Engineer: The target is hemoglobin subunit zeta from Pelobates: MVLQDSERALIQTFCDKIAPKADALGVEIMERYANAYPQITDYFKKPDSSINKPVMIGHGGKLLISFGDAIKNYDNLKCSLGSLTDLHLNTHNVSREPYKLLNHSILITFAVNFSPEFKNYQMENAWRKFLDEIACVMTSKN

The starting binder is a nanobody: QVQLQESGGGLVQAGGSLRLSCAASGSSFKIARAGWYRQAPGKQREFVAISLRSLTHQAGSVKGRFTISRDNAKNTVYLQMNSLEPEDTAVYYCNVLANAEEYWGQGTQVTVSA

Here is the predicted structure of the unmutated complex.
Amino acid sequence: MVLQDSERALIQTFCDKIAPKADALGVEIMERYANAYPQITDYFKKPDSSINKPVMIGHGGKLLISFGDAIKNYDNLKCSLGSLTDLHLNTHNVSREPYKLLNHSILITFAVNFSPEFKNYQMENAWRKFLDEIACVMTSKN
Amino acid sequence: QVQLQESGGGLVQAGGSLRLSCAASGSSFKIARAGWYRQAPGKQREFVAISLRSLTHQAGSVKGRFTISRDNAKNTVYLQMNSLEPEDTAVYYCNVLANAEEYWGQGTQVTVSA
């Protein structure tokens, strides 16, 4: 599932479109994700066990910006992902199901906001491969 | 309310460098997101760089030449612009999201001569 050079270029270009809207897109992603997987709120609890909604909602924006760094450093993907502060999804030895639901929420959000540009077969396929590879790396750690 | 004061623009020869600054002032705020945009004459405003917490992204057209950074103690956002080209000539605008509100600077002119 290694990205070809053309697929990397597609993702890099798309990240320039995502970045200025990352906060708004991140809200949509986390809302879709929370609807599909309500248990996600357990990953955003404060020390007093209350839910930190602003942090939970903002997590999607941070994730989107981190994809730009990850694709720029694709040859060192494990190092890039390990150096990011996106540990909320990697705090436990969780199954792949939460990451599959997250990826689905991301892809839907892209399709809704960037159609028909995103519904291009090559663009959508590149993103599916990239997100799946990230999920594999994240679930292979502990 | 947050007010933005941009500085550091000017005239520079191709190959030169500039550092833009955007100082945010006001009572009791935290910058969640900061960014730089630019608008050349007759063109639409385009994205240049963004900082979201500790993460940054620079547009492909300026990758490797421009770097966004910020100093949270001073509430100041920077754009380091190296290897400037005439195509970088534009008005550069600071954009800040603080306290769930979006703020724009007045813009600073950058002119790169051949």

Where does it sit?

Analyst: On a mostly helical surface: the target's Gln12 to Asp23, Pro54 to Gly68, and Lys72. The binder's CDR2 supplies much of the contact, helped by CDR1 and the framework. Numbering is sequential along each chain, with no antibody scheme. All structures and binding outcomes here are computed predictions, not measurements.

Engineer: The starting design is the reference until something beats it. What does the edit Ala59Gly do? This CDR2 alanine only grazes the target's Asp16.

Analyst: The mutant scores below the reference and has no reliable pose. So faint a contact hardly explains that, though glycine may loosen the backbone.

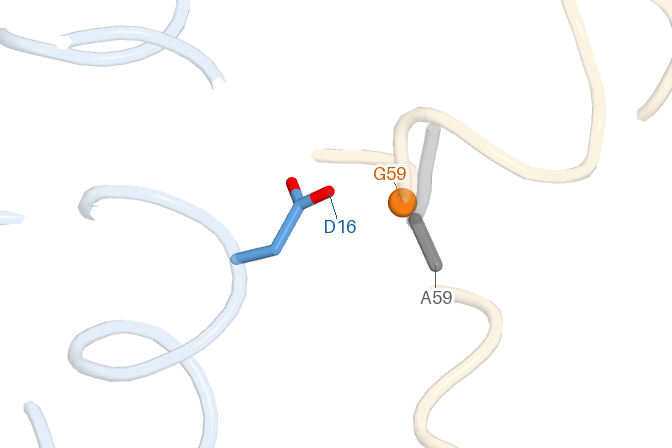
Ala59Gly near the target's Asp16, with the old side chain gray, the new one orange and target residues blue. These views use one predicted model apiece and draw its polar contacts as dashes; the discussion ignores those that don't recur across predictions.

Engineer: And Arg33Gln with Ile50Val? Arg33 in CDR1 forms a salt bridge with the target's Asp23, while Ile50 in CDR2 rests on its Ala19 and Pro20.

Analyst: The pair is computed to be unfavorable, and its placement is uncertain. Glutamine lacks the charge and valine has less reach, so either could be responsible.

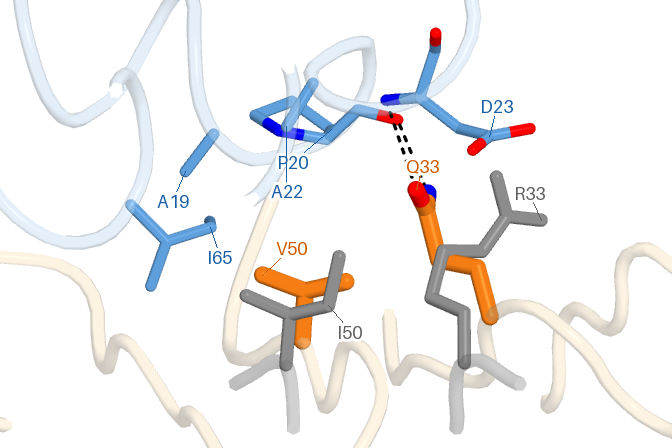
Arg33Gln and Ile50Val near the target's Ala19, Pro20 and Asp23.

Engineer: What about Arg33Tyr with Leu55Phe? Arg33 has that salt bridge, and Leu55 in CDR2 lies against the target's Lys62 and Ile65.

Analyst: It scores below the reference, without a dependable pose. Tyrosine cannot replace the charge, and phenylalanine may be too bulky against the helix.

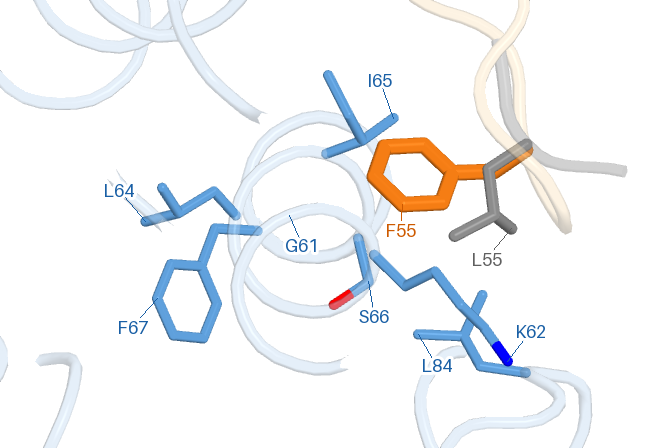
Leu55Phe, laid onto the earlier pose, near the target's Lys62, Ile65 and Ser66.

Engineer: Take Leu52Asp with Leu97Gly. Leu52 in CDR2 covers the target's Gly61 and Ile65, and Leu97 in CDR3 brushes its Asp23.

Analyst: These edits are computed to be unfavorable, with no clear docking. Burying a charge on nonpolar surface is probably costly, although glycine could also unsettle CDR3.

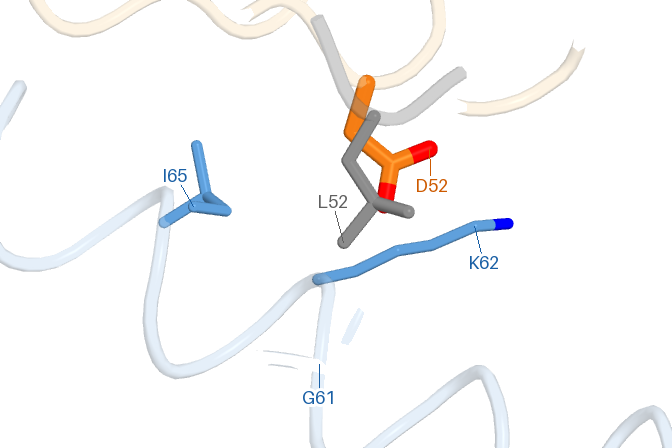
Leu52Asp near the target's Gly61, Lys62 and Ile65.

Engineer: Suppose Arg33Tyr comes with His57Val. Arg33 pairs with the target's Asp23. His57 in CDR2 touches the target's Cys15, Ala19 and Ile65 and hydrogen-bonds to Asp16.

Analyst: That mutant scores below the reference, and its pose is unresolved. Valine's side chain cannot hydrogen-bond, so links to both target aspartates may suffer.

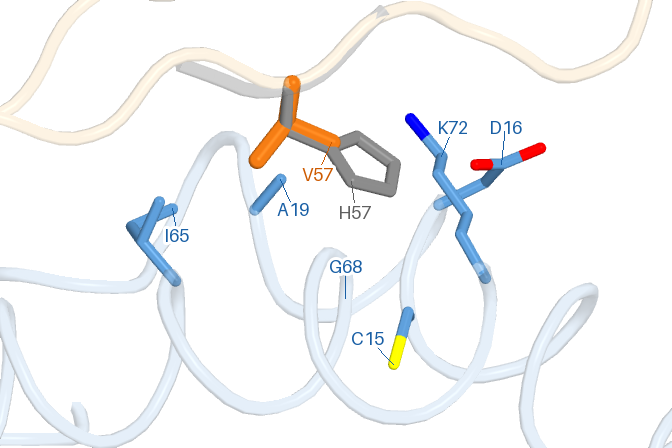
His57Val, laid onto the earlier pose, near the target's Cys15, Asp16, Ala19 and Ile65.

Engineer: How about Leu52Tyr with Asn99Asp? Leu52 sits on the target's Gly61 and Ile65, whereas Asn99 in CDR3 has no lasting contact.

Analyst: It scores about level with the reference, which stays. Tyr52 lies over the target's Gly58, Gly61 and Lys62, hydrogen-bonding to the Gly58 backbone. The binder's Ile50 picks up the target's Ile65, and Asp99 stays clear. The ring seems to fit, perhaps because glycines leave room.

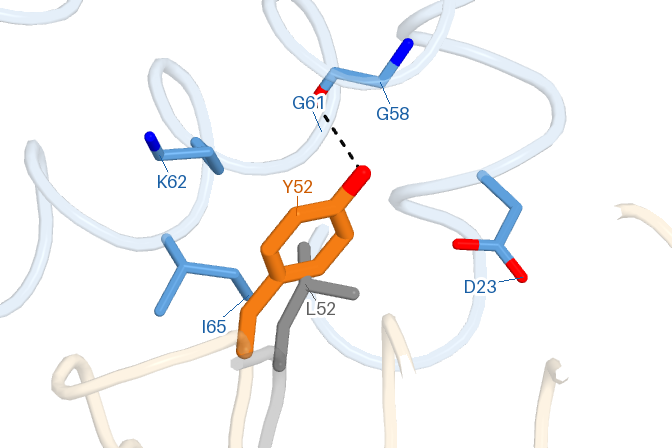
Leu52Tyr near the target's Gly58, Gly61 and Lys62.

Engineer: And Leu52His with Leu55Ile? Both leucines touch the target's Ile65, with Leu52 also on Gly61 and Leu55 on Lys62.

Analyst: The combination is computed to be unfavorable, and no convincing pose emerges. Histidine may be too polar for this patch, or isoleucine the wrong shape.

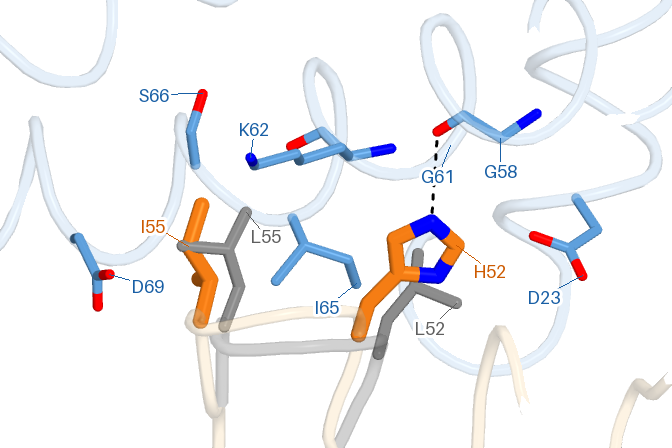
Leu52His and Leu55Ile near the target's Gly61, Lys62 and Ile65.

Engineer: What happens with Arg33Tyr and Ser54Gly? Arg33 bridges to the target's Asp23, and Ser54 in CDR2 makes no regular contact.

Analyst: The mutant scores below the reference and cannot be placed reliably. Every replacement of Arg33 so far has done this, which suggests the salt bridge matters, but each had a companion edit.

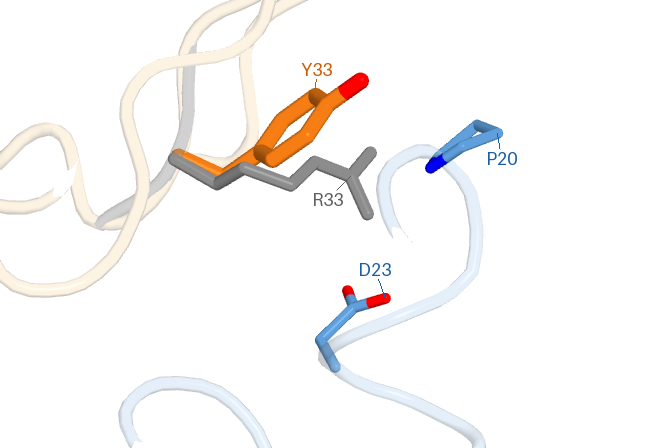
Arg33Tyr, laid onto the earlier pose, near the target's Pro20 and Asp23.

Engineer: Consider Leu52Tyr with Leu55Val, replacing the leucines over the target's Gly61, Lys62 and Ile65.

Analyst: This scores above the reference, so both edits carry forward. Tyr52 meets the target's Ala22, Gly61, Lys62 and Ile65 and hydrogen-bonds to Asp23. Val55 keeps the leucine's contacts. The binder's Ile50 gains the target's Ile65, while His57 loses Ala19. The smaller valine may let the ring settle across both helices.

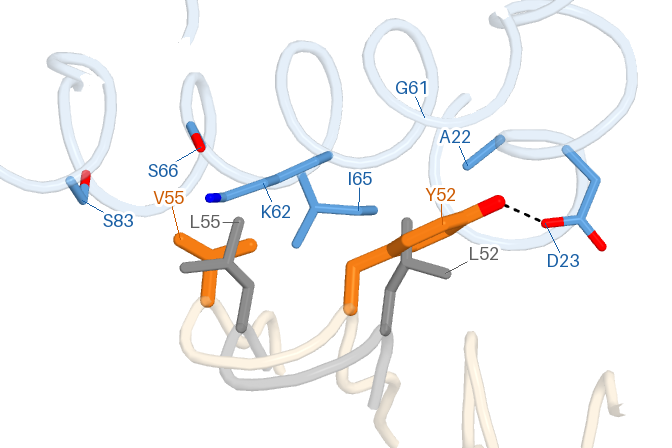
Leu52Tyr and Leu55Val near the target's Ala22, Asp23, Gly61, Lys62 and Ile65.

Engineer: On that reference, what does Asn99Asp do alone? Asn99 still has no persistent target contact.

Analyst: It is computed to be favorable and joins the reference. Asp99 makes no steady contact either. The binder's Ile50 now touches the target's Pro20, His57 regains Ala19, and Tyr52 trades its Asp23 hydrogen bond for packing. The contacts offer no clear explanation. This mutant differs from the earlier level one only by Leu55Val, however, which supports valine in this setting.

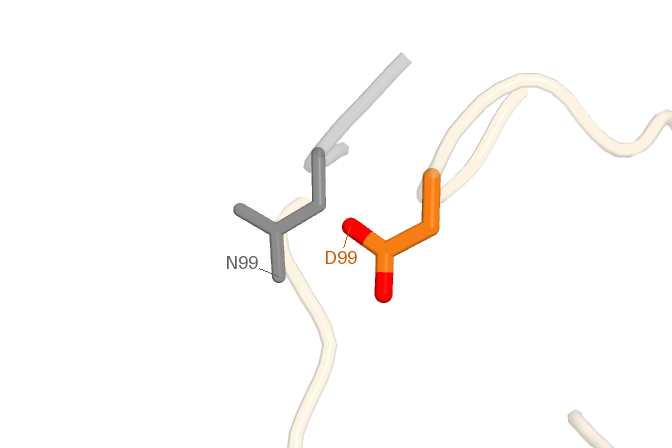
Asn99Asp, with no target residue close enough to draw.

Engineer: What about His57Ser with Leu97Pro? His57 touches the target's Cys15 and Ala19 and hydrogen-bonds to Asp16, while Leu97 just skims Asp23.

Analyst: It scores far below the reference, with no trustworthy pose. Serine is probably too short to do histidine's job, and proline may distort CDR3.

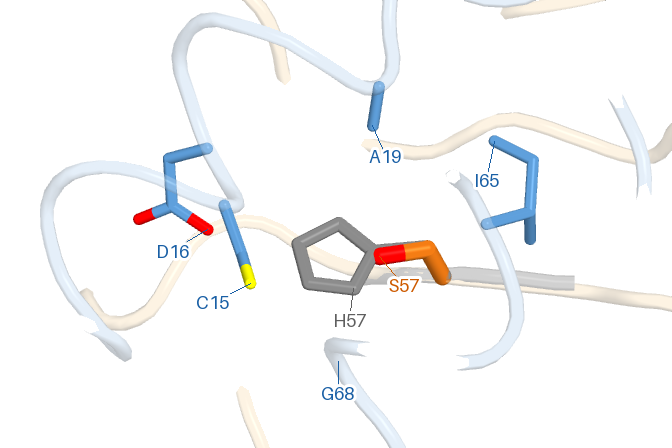
His57Ser, laid onto the earlier pose, near the target's Cys15, Asp16 and Ala19.

Engineer: And Tyr52Trp alone? The tyrosine lies against the target's Asp23, Gly61, Lys62 and Ile65.

Analyst: That edit is computed to be strongly unfavorable, leaving the pose uncertain. A site that accepts leucine or tyrosine may have no room for tryptophan's double ring.

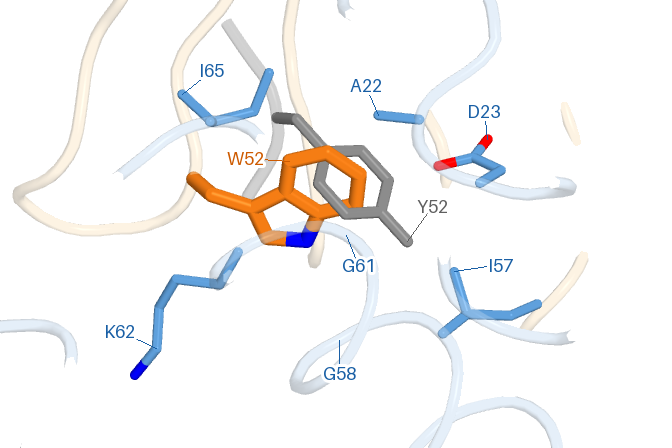
Tyr52Trp near the target's Asp23, Gly61, Lys62 and Ile65.

Engineer: How do Arg33Lys and Val55Ile fare? Arg33 pairs with the target's Asp23, and Val55 touches its Lys62 and Ile65.

Analyst: Together they score far below the reference, without a settled pose. Lysine keeps the charge but lacks arginine's broad hydrogen-bonding group, and isoleucine may crowd the helix. Their effects cannot be separated.

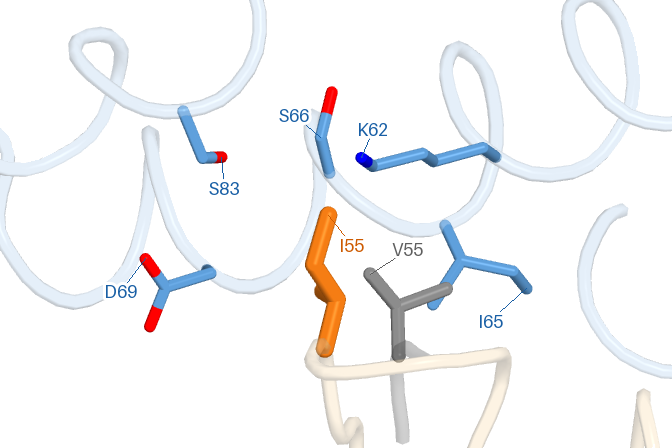
Val55Ile near the target's Lys62, Ile65 and Ser66.

Engineer: Take Ala32Ile with Arg53Glu. Ala32 in CDR1 has no stable contact, and Arg53 in CDR2 lies against the target's Gly58 and Lys62.

Analyst: The mutant scores far above the reference and replaces it. Ile32 reaches the target's Pro54 and Ile57, and Glu53 forms a salt bridge with Lys62. Tyr52 regains the target's Ala22 and hydrogen-bonds to both the side chain and backbone of Asp23. Some packing goes: the binder's Arg33 on Asp23, Phe47 on Asp16 and Ile50 on Pro20. Covering nonpolar surface and turning charge repulsion into attraction could both help, but neither edit is isolated.

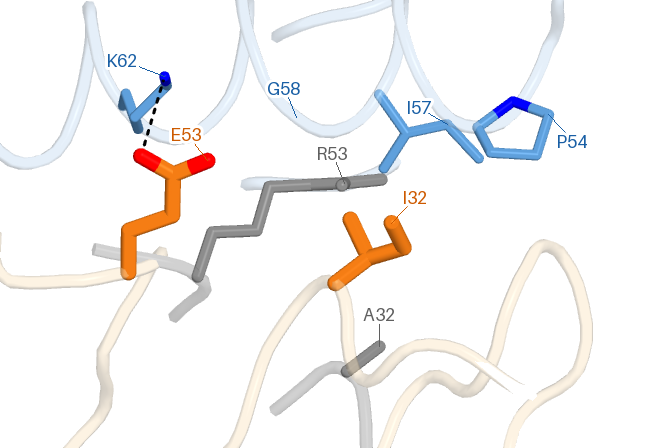
Ala32Ile and Arg53Glu near the target's Pro54, Ile57, Gly58 and Lys62.

Engineer: And Ile32Ser with Asp99Glu? Ile32 rests on the target's Pro54 and Ile57, and Asp99 now grazes Pro54.

Analyst: They are computed to be strongly unfavorable. Neither new residue holds a contact, though Arg33 again packs against the target's Asp23. Losing the hydrophobic contact is a plausible cause, but Glu99 may contribute.

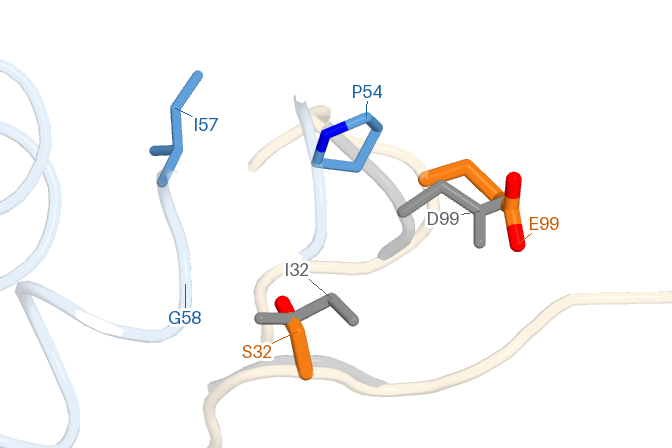
Ile32Ser and Asp99Glu near the target's Pro54, Ile57 and Gly58.

Engineer: Which design comes out best overall?

Analyst: The one carrying Ala32Ile, Leu52Tyr, Arg53Glu, Leu55Val and Asn99Asp. It scores far above the start, with a confidently predicted interface: QVQLQESGGGLVQAGGSLRLSCAASGSSFKIIRAGWYRQAPGKQREFVAISYESVTHQAGSVKGRFTISRDNAKNTVYLQMNSLEPEDTAVYYCNVLADAEEYWGQGTQVTVSA

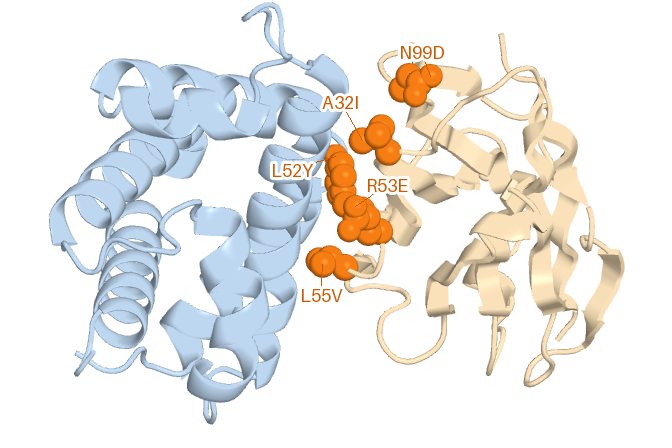
The whole final complex, with the target pale blue, the binder pale orange and side chains that differ from the start as orange spheres.

Engineer: So what does this target want from a binder?

Analyst: The predictions favor hydrophobic cover with matched polar partners. The binder's Ile32 and Leu97 cover the target's Ile57, with Ile32 also on Pro54. Its Tyr37, Phe47 and Ile50 cover the target's Ala19 and Pro20 patch, and a compact Val55 meets Ile65 and Ser66. Tyr52 spans the helices, offering a ring and a hydroxyl.

For polar pairing, they favor the binder's Arg33 and Tyr52 facing the target's Asp23, Glu53 facing Lys62, and His57 and the Gly60 backbone facing Asp16. Asp99 is favored for unclear reasons.

They disfavor tryptophan at binder position 52 and glycine at 59. On weaker evidence from paired edits, they also argue against replacing Arg33, His57 or Leu97, and against aspartate or histidine at 52, phenylalanine or isoleucine at 55, and serine at 32.